Biochemist: The target is a clan AA aspartic protease from a Chloroflexota bacterium, possibly just one domain of it, and the binder is a nanobody.

Target: MEGVVGSDLEAGFALTLCGPSGIIREVDVIVDTGFSGYLTNPPGLASALALPQQGIGESLLAYGRITHFPYFAGGVMWDDHYLAIEIDAAETTPLVGMRLLHGYRLCADVYDGGRLTIERLP

Starting nanobody: EVQLVESGGGLVQAGGSLRLFCAASGFTFSSYQMAWLRQAPGKRREWVALIGKKGGAAYADSVKDRFTISRDNAKNTVSLQMNSLKPEDTAIYFCARIGKGPGLLWGQGTQVTVSS

In silico complex, binder last:
């Protein structure tokens, strides 16, 4: 899979998302190696795809505060293969996490217009 | 001009088969993922089959193991083989180019009617 590093130095590519109710959309996503899950969606995108909510997760923040986030069931076309995954709600551009990247070599030329490649490891 | 033209629809009895065809023109076909969607009367349009640029296929649960999507990048065509058809498969079927931005995302559709 190939993408591009933008002017903000974020490594992005296009990913096709599928809701179980039959809605599909290609979206721009950003690679985030600091995110250990599969994928995040802003709530508007999760609604537009009609993603079913599977539950509410909890995270412990600084000072012992707990935050709640919904997570959803959805599908992606990942490297020409369909995967059923969990999608976390987040108020950001959709992020691709390390759980999707597992088994892949990630390479980015980090400058405006640089190449991003995501290639399966031998 | 981007065009997607569906064909092969018709009336078929339950348990029967149909093959749909989609002819694509006006864009670099091999650069896009493609889909078949359907819209039953009174329902929203939903995808039934999806095919990646290299031929990797995905199916909605309702059609899995009965429908087969394929593509021919040399002929710019997408096909949908529909077997073991049920009355619930009655819909207008649309070929679609998956993408963002302005332009034609799907064709005019072809009617499939499955009688009991």
């Amino acid at each position: 899979m190939e993408g591009v590093v933008g002017s903000d130095l974020e490594a992005g590519f296009a990913l096709t998302l599928c809701g179980p109710s039959g809605i599909i959309r290609e979206v721009d996503v950003i690679v985030d190696t600091g995110f250990s899950g599969y994928l995040t969606n802003p709530p508007g995108l999760a609604s537009a795809l009609a993603l079913p909510q599977q539950g509410i997760g909890e995270s412990l923040l600084a000072y012992g505060r707990i935050t709640h986030f919904p997570y959803f069931a959805g599908g992606v076309m990942w490297d020409d293969h369909y995967l059923a995954i969990e999608i976390d709600a987040a108020e950001t551009t959709p992020l691709v996490g390390m759980r999707l990247l597992h088994g892949y070599r990630l390479c980015a030329d980090v400058y405006d217009g640089g190449r991003l490649t995501i290639e399966r490891l031998p | 001009e981007v065009q997607l033209v569906e064909s092969g629809g018709g009336l078929v009895q339950a348990g029967g088969s149909l093959r749909l065809f989609c002819a694509a023109s006006g864009f670099t076909f091999s650069s896009y993922q493609m889909a078949w969607l359907r819209q039953a009367p009174g329902k929203r349009r939903e995808w039934v089959a999806l095919i990646g640029k290299k031929g990797g296929a995905a199916y909605a649960d309702s059609v899995k193991d009965r429908f087969t999507i394929s593509r021919d990048n040399a002929k710019n065509t997408v096909s949908l083989q529909m077997n073991s058809l049920k009355p619930e498969d009655t819909a207008i079927y649309f070929c679609a180019r998956i993408g963002k931005g302005p332009g034609l995302l799907w064709g005019q559709g072809t009617q499939v009617t499955v009688s009991s």

How does it sit?

Structural biologist: Every structure and outcome here is a computed prediction, unverified by measurement. Numbering runs sequentially along each chain, without an antibody scheme. The nanobody's framework Trp47 lies against target Cys18, Gly22, Ile23, Ile24 and Tyr82. Its CDR2 backbone, from Lys53 to Gly56, hydrogen-bonds to Asp80 in a target loop. In CDR3, Ile98 rests on target Thr16 and Ile24, and Lys100 forms a salt bridge with target Asp28.

Biochemist: Each variant is compared with the template, the best design so far. What does G99Y do in CDR3, where the glycine only grazes target Glu26?

Structural biologist: Computed binding goes down. The tyrosine hardly reaches Glu26 either, and binder Lys100 trades its packing there for a backbone hydrogen bond. The ring seems to add bulk without finding a partner.

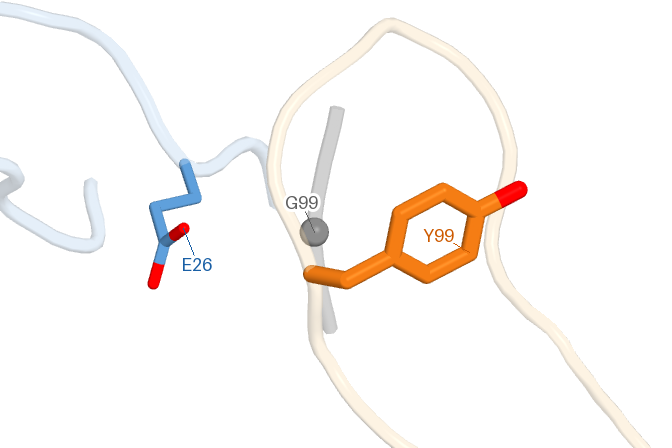
G99Y near Glu26, with the old side chain gray, the new one orange and target residues blue. The close-ups each come from a single predicted structure, whose polar contacts are dashed; a bond that most other predictions lack is treated as absent in the text.

Biochemist: Ala58 in CDR2 leans on target Tyr82. What about A58L?

Structural biologist: Predicted binding is sharply reduced, and no reliable binding arrangement emerges. There may be too little room for leucine beside Tyr82.

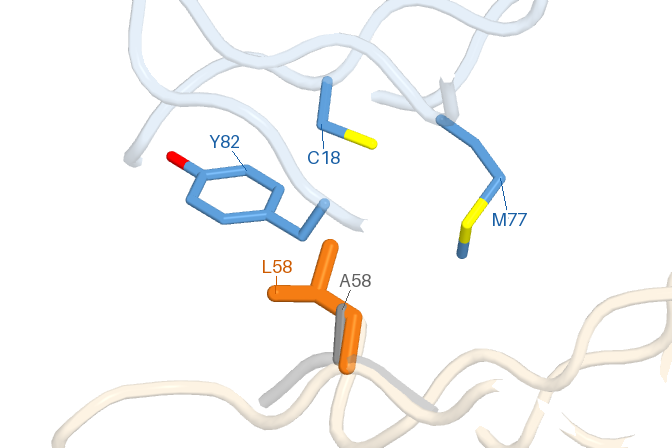
A58L with target Cys18, Met77 and Tyr82.

Biochemist: Binder Gly56 hydrogen-bonds to target Asp80 through its backbone. And G56D?

Structural biologist: It is predicted to destabilize the complex severely, leaving the nanobody's placement uncertain. A carboxylate beside Asp80 could be repelled, or the loop may need glycine itself.

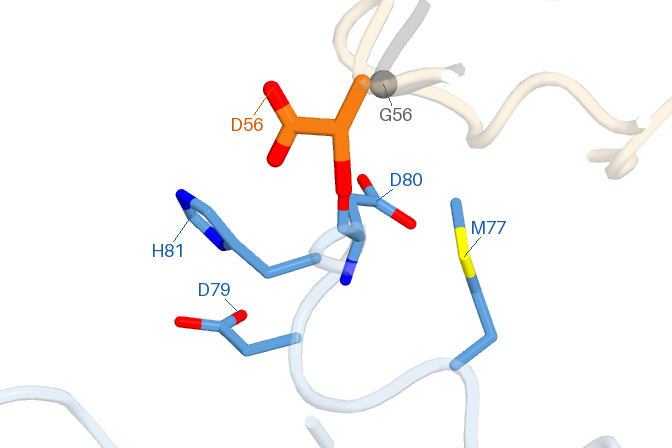
G56D with target Met77, Asp79, Asp80 and His81.

Biochemist: And G56S, a small, neutral replacement for that glycine?

Structural biologist: Computed binding again falls steeply, with no dependable pose. Charge alone therefore seems an insufficient explanation.

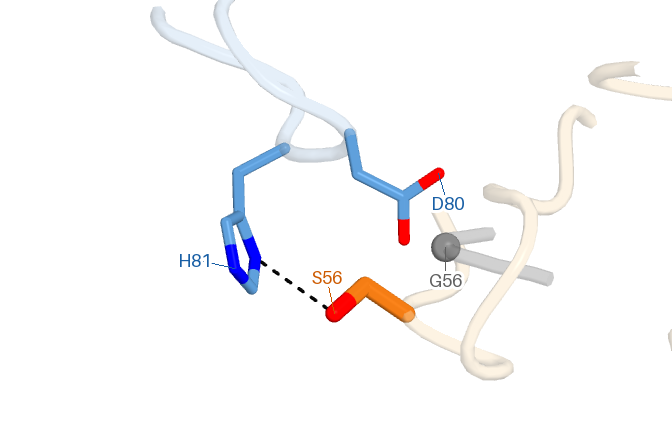
G56S with target Asp80 and His81.

Biochemist: How does G56Y fare at the same Asp80 contact?

Structural biologist: Predicted binding is reduced, though less drastically. The ring lies against target Asp80 and His81, but the backbone hydrogen bond is gone. All three substitutions suggest a turn that needs glycine's backbone freedom, with tyrosine's packing offering partial compensation.

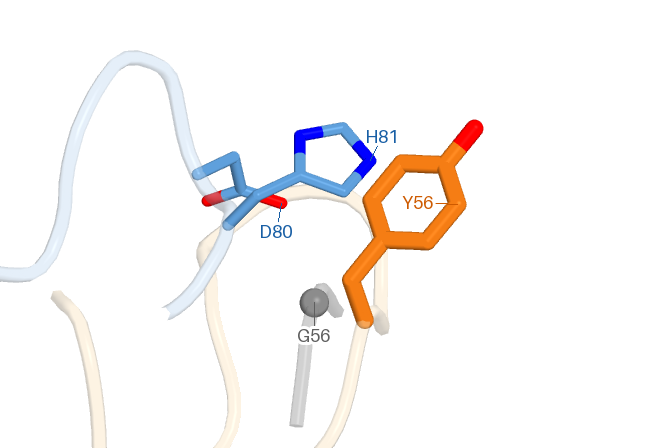
G56Y with target Asp80 and His81.

Biochemist: Gly101 in CDR3 has no lasting contact with the target. What happens with G101E?

Structural biologist: Computed binding goes up, so this becomes the template. The glutamate makes no lasting contact either, but binder Leu104 now meets target Ile24, while Trp47 loses its packing on Cys18. The effect may be indirect, through the shape of CDR3.

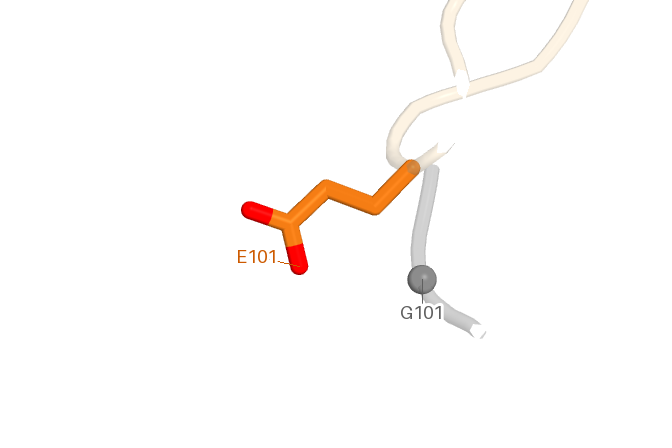
G101E, with no target residue near enough to draw.

Biochemist: Leu50 in CDR2 sits against target Met77. What does L50V do?

Structural biologist: It is predicted to stabilize the complex and is carried forward. Valine touches both Met77 and Ile24. Binder Trp47 regains Cys18, and framework Arg44 hydrogen-bonds to the backbone of target Ser21. The shorter, branched side chain probably lets these hydrophobic surfaces settle together.

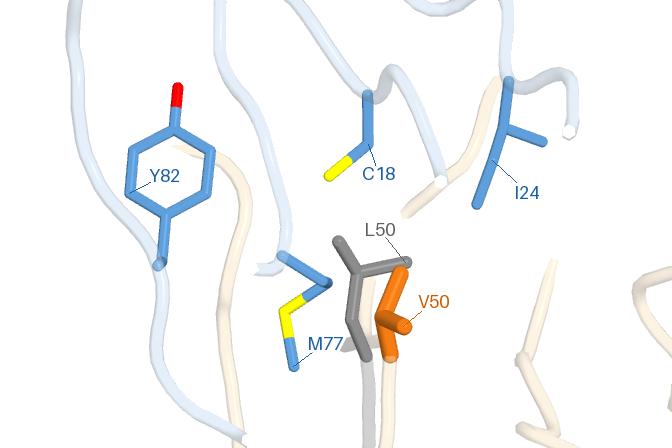
L50V with target Cys18, Ile24, Met77 and Tyr82.

Biochemist: In CDR1, Gln33 hydrogen-bonds to target Thr16. And Q33E?

Structural biologist: Predicted binding is essentially unchanged, and the template stays. Glutamate keeps that bond but sits near the like charge of target Glu26, and Arg44 loses its bond to the Ser21 backbone. The charge appears tolerated without being useful.

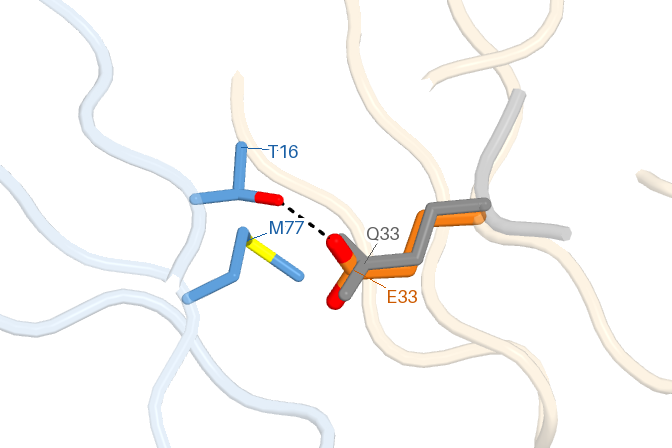
Q33E with target Thr16 and Met77.

Biochemist: Q33N/K53P/A58G changes the binder's hydrogen bond partner for Thr16, a backbone link to Asp80 and the alanine against Tyr82. What follows?

Structural biologist: Predicted binding is improved, and all three mutations join the template. Asn33 keeps the Thr16 bond, Pro53 and Gly58 only brush Asp80 and Tyr82, and binder Ile98 gains contact with target Glu26. Proline may stiffen CDR2 and glycine may relieve crowding, but no single mutation can take the credit.

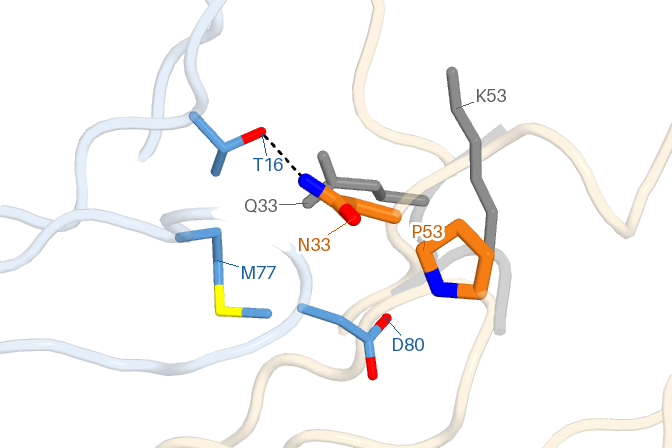
Q33N and K53P with target Thr16, Met77 and Asp80.

Biochemist: What about G52S/G99P/K100P? Binder Gly52 skims target Met77 and Asp80, Gly99 skims Glu26, and Lys100 touches Glu26 and pairs with Asp28.

Structural biologist: Computed binding drops a long way. Ser52 meets Asp80 and Pro99 meets Glu26, but the salt bridge disappears, as do the bonds from binder Gly55 and Gly56 to Asp80. Damage to either loop could be responsible.

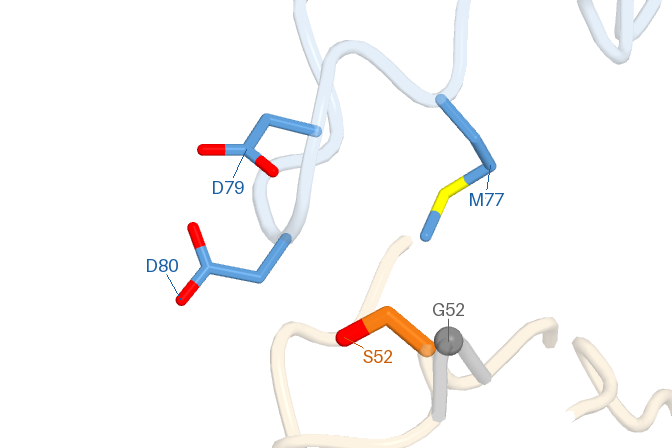
G52S with target Met77, Asp79 and Asp80.

Biochemist: Binder Gly58 is now only just in touch with target Tyr82. How does G58S do?

Structural biologist: Predicted binding is greatly reduced, and the nanobody finds no convincing pose. Even a small polar side chain seems unwelcome beside that ring.

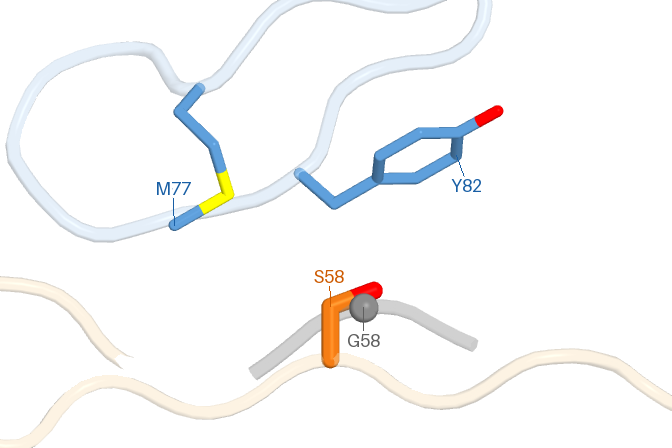
G58S with target Met77 and Tyr82.

Biochemist: And G55T, where the binder's backbone bonds to target Asp80?

Structural biologist: Computed binding stays about level, so the template keeps glycine. Threonine preserves the backbone bond, although Ile98 loses Glu26. Position 55 apparently accepts a side chain more readily than 56.

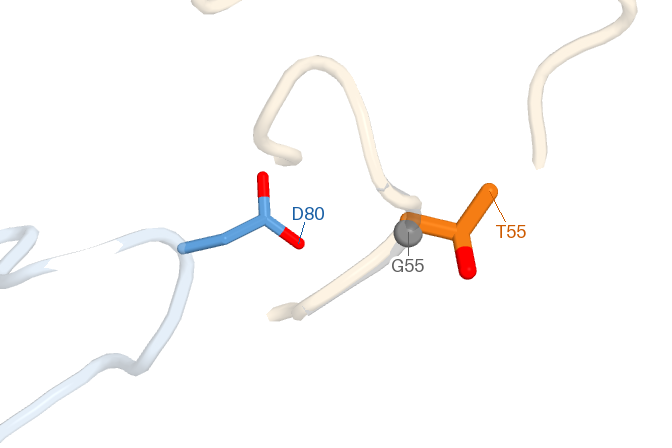
G55T with target Asp80.

Biochemist: Binder Ile98 covers target Thr16, Ile24 and Glu26. What does I98L change?

Structural biologist: Predicted binding holds roughly steady, and isoleucine stays. Leucine retains Thr16 and Ile24 but not Glu26, suggesting that hydrophobic cover matters more than exact branching.

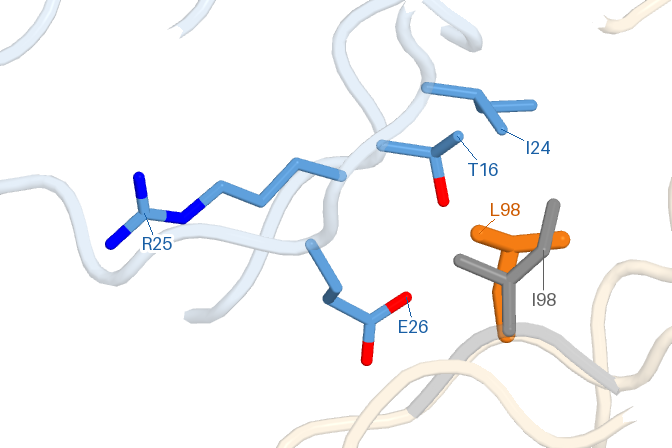
I98L with target Thr16, Ile24, Arg25 and Glu26.

Biochemist: What about G58Q, replacing the glycine that brushes target Tyr82?

Structural biologist: It is predicted to destabilize the complex strongly. Glutamine does pack against Tyr82, but binder Trp47 loses that ring and Arg44 loses target Ile23. The new contact seems to displace more valuable ones.

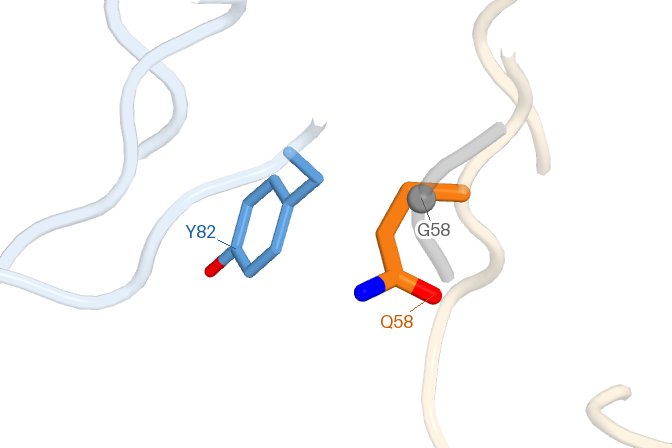
G58Q with target Tyr82.

Biochemist: And G52L alone, at the glycine lightly touching target Met77 and Asp80?

Structural biologist: Computed binding goes down markedly. Leucine reaches Met77, but binder Lys54 lets go of Asp80 and Arg44 of Ile23. As in the variant containing Ser52, CDR2 loses bonds to Asp80, so a side chain here probably disturbs the loop's seating.

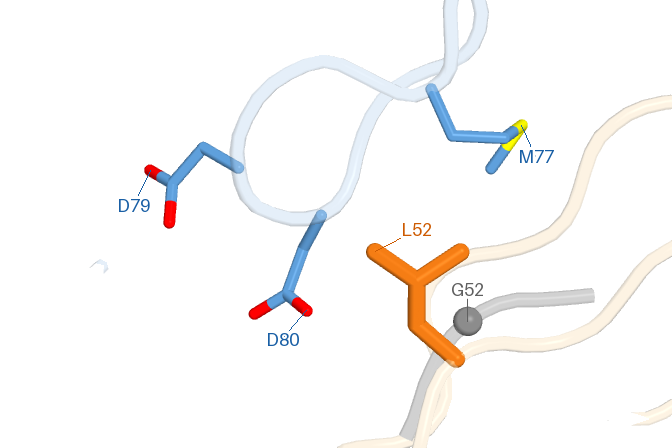
G52L with target Met77, Asp79 and Asp80.

Biochemist: How does G58V fare, swapping the glycine near target Tyr82 for a compact hydrophobic residue?

Structural biologist: Predicted binding is heavily reduced, with no trustworthy pose. Polar and hydrophobic residues larger than alanine fare alike here, which points to a lack of space.

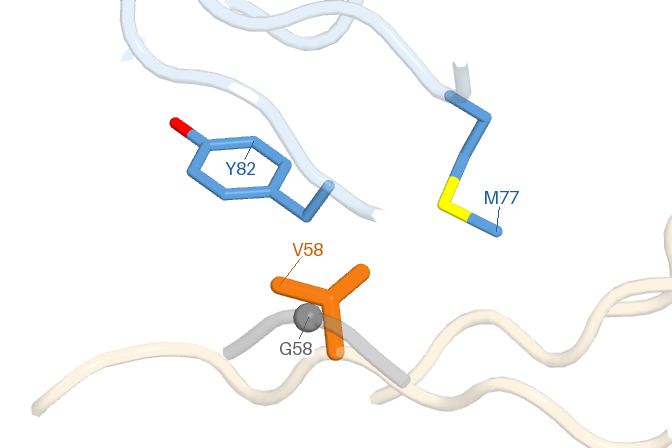
G58V with target Met77 and Tyr82.

Biochemist: In the binder, Asn33 bonds to Thr16, Ala57 grazes Tyr82 and Leu104 rests on Ile24. What does N33H/A57L/L104F do?

Structural biologist: Computed binding goes down. His33 packs against target Met77 without the Thr16 bond, while Leu57 and Phe104 make only glancing contacts. Losing that bond or the Ile24 packing could explain it, but the mutations cannot be separated.

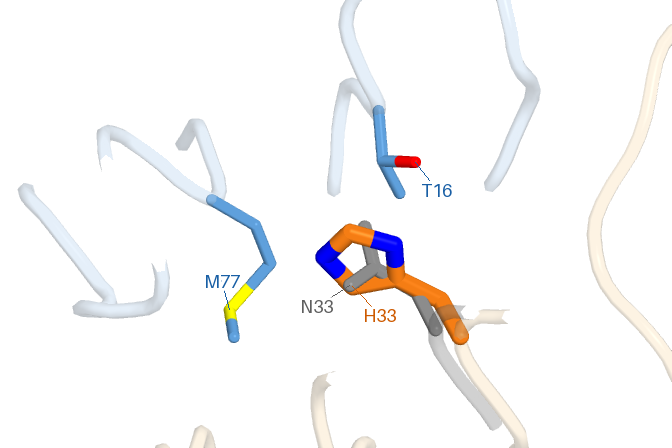
N33H with target Thr16 and Met77.

Biochemist: Which design comes out best overall?

Structural biologist: The one carrying Q33N/L50V/K53P/A58G/G101E. Its predicted binding is far better than the starting design's, and its interface is modelled with confidence.

Final nanobody: EVQLVESGGGLVQAGGSLRLFCAASGFTFSSYNMAWLRQAPGKRREWVAVIGPKGGAGYADSVKDRFTISRDNAKNTVSLQMNSLKPEDTAIYFCARIGKEPGLLWGQGTQVTVSS

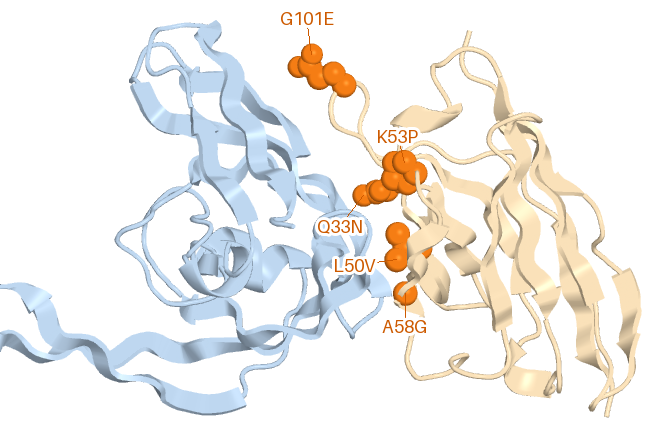
The final complex, with the target pale blue, the binder pale orange and side chains that differ from the start as orange spheres.

Biochemist: So what does this target want from a binder?

Structural biologist: The predictions favor close hydrophobic cover of the target strands around Ile24, Met77 and Tyr82. Binder Trp47 is central, supported by a compact valine at 50, isoleucine or leucine at 98, and Leu104. Polar contacts surround this patch: binder Arg44 to Ser21, Lys100 to Asp28, and asparagine, glutamine or glutamate at 33 to Thr16. Glutamate is also favored over glycine at 101, away from the contact surface.

Target Asp80 is held by the binder's backbone at 54 to 56, and the predictions favor leaving that loop room, with glycine at 52 and 56 and nothing larger than alanine at 58. They argue against tyrosine at 99, and against adding side chains in those tight spots, where a new contact tends to cost an existing one.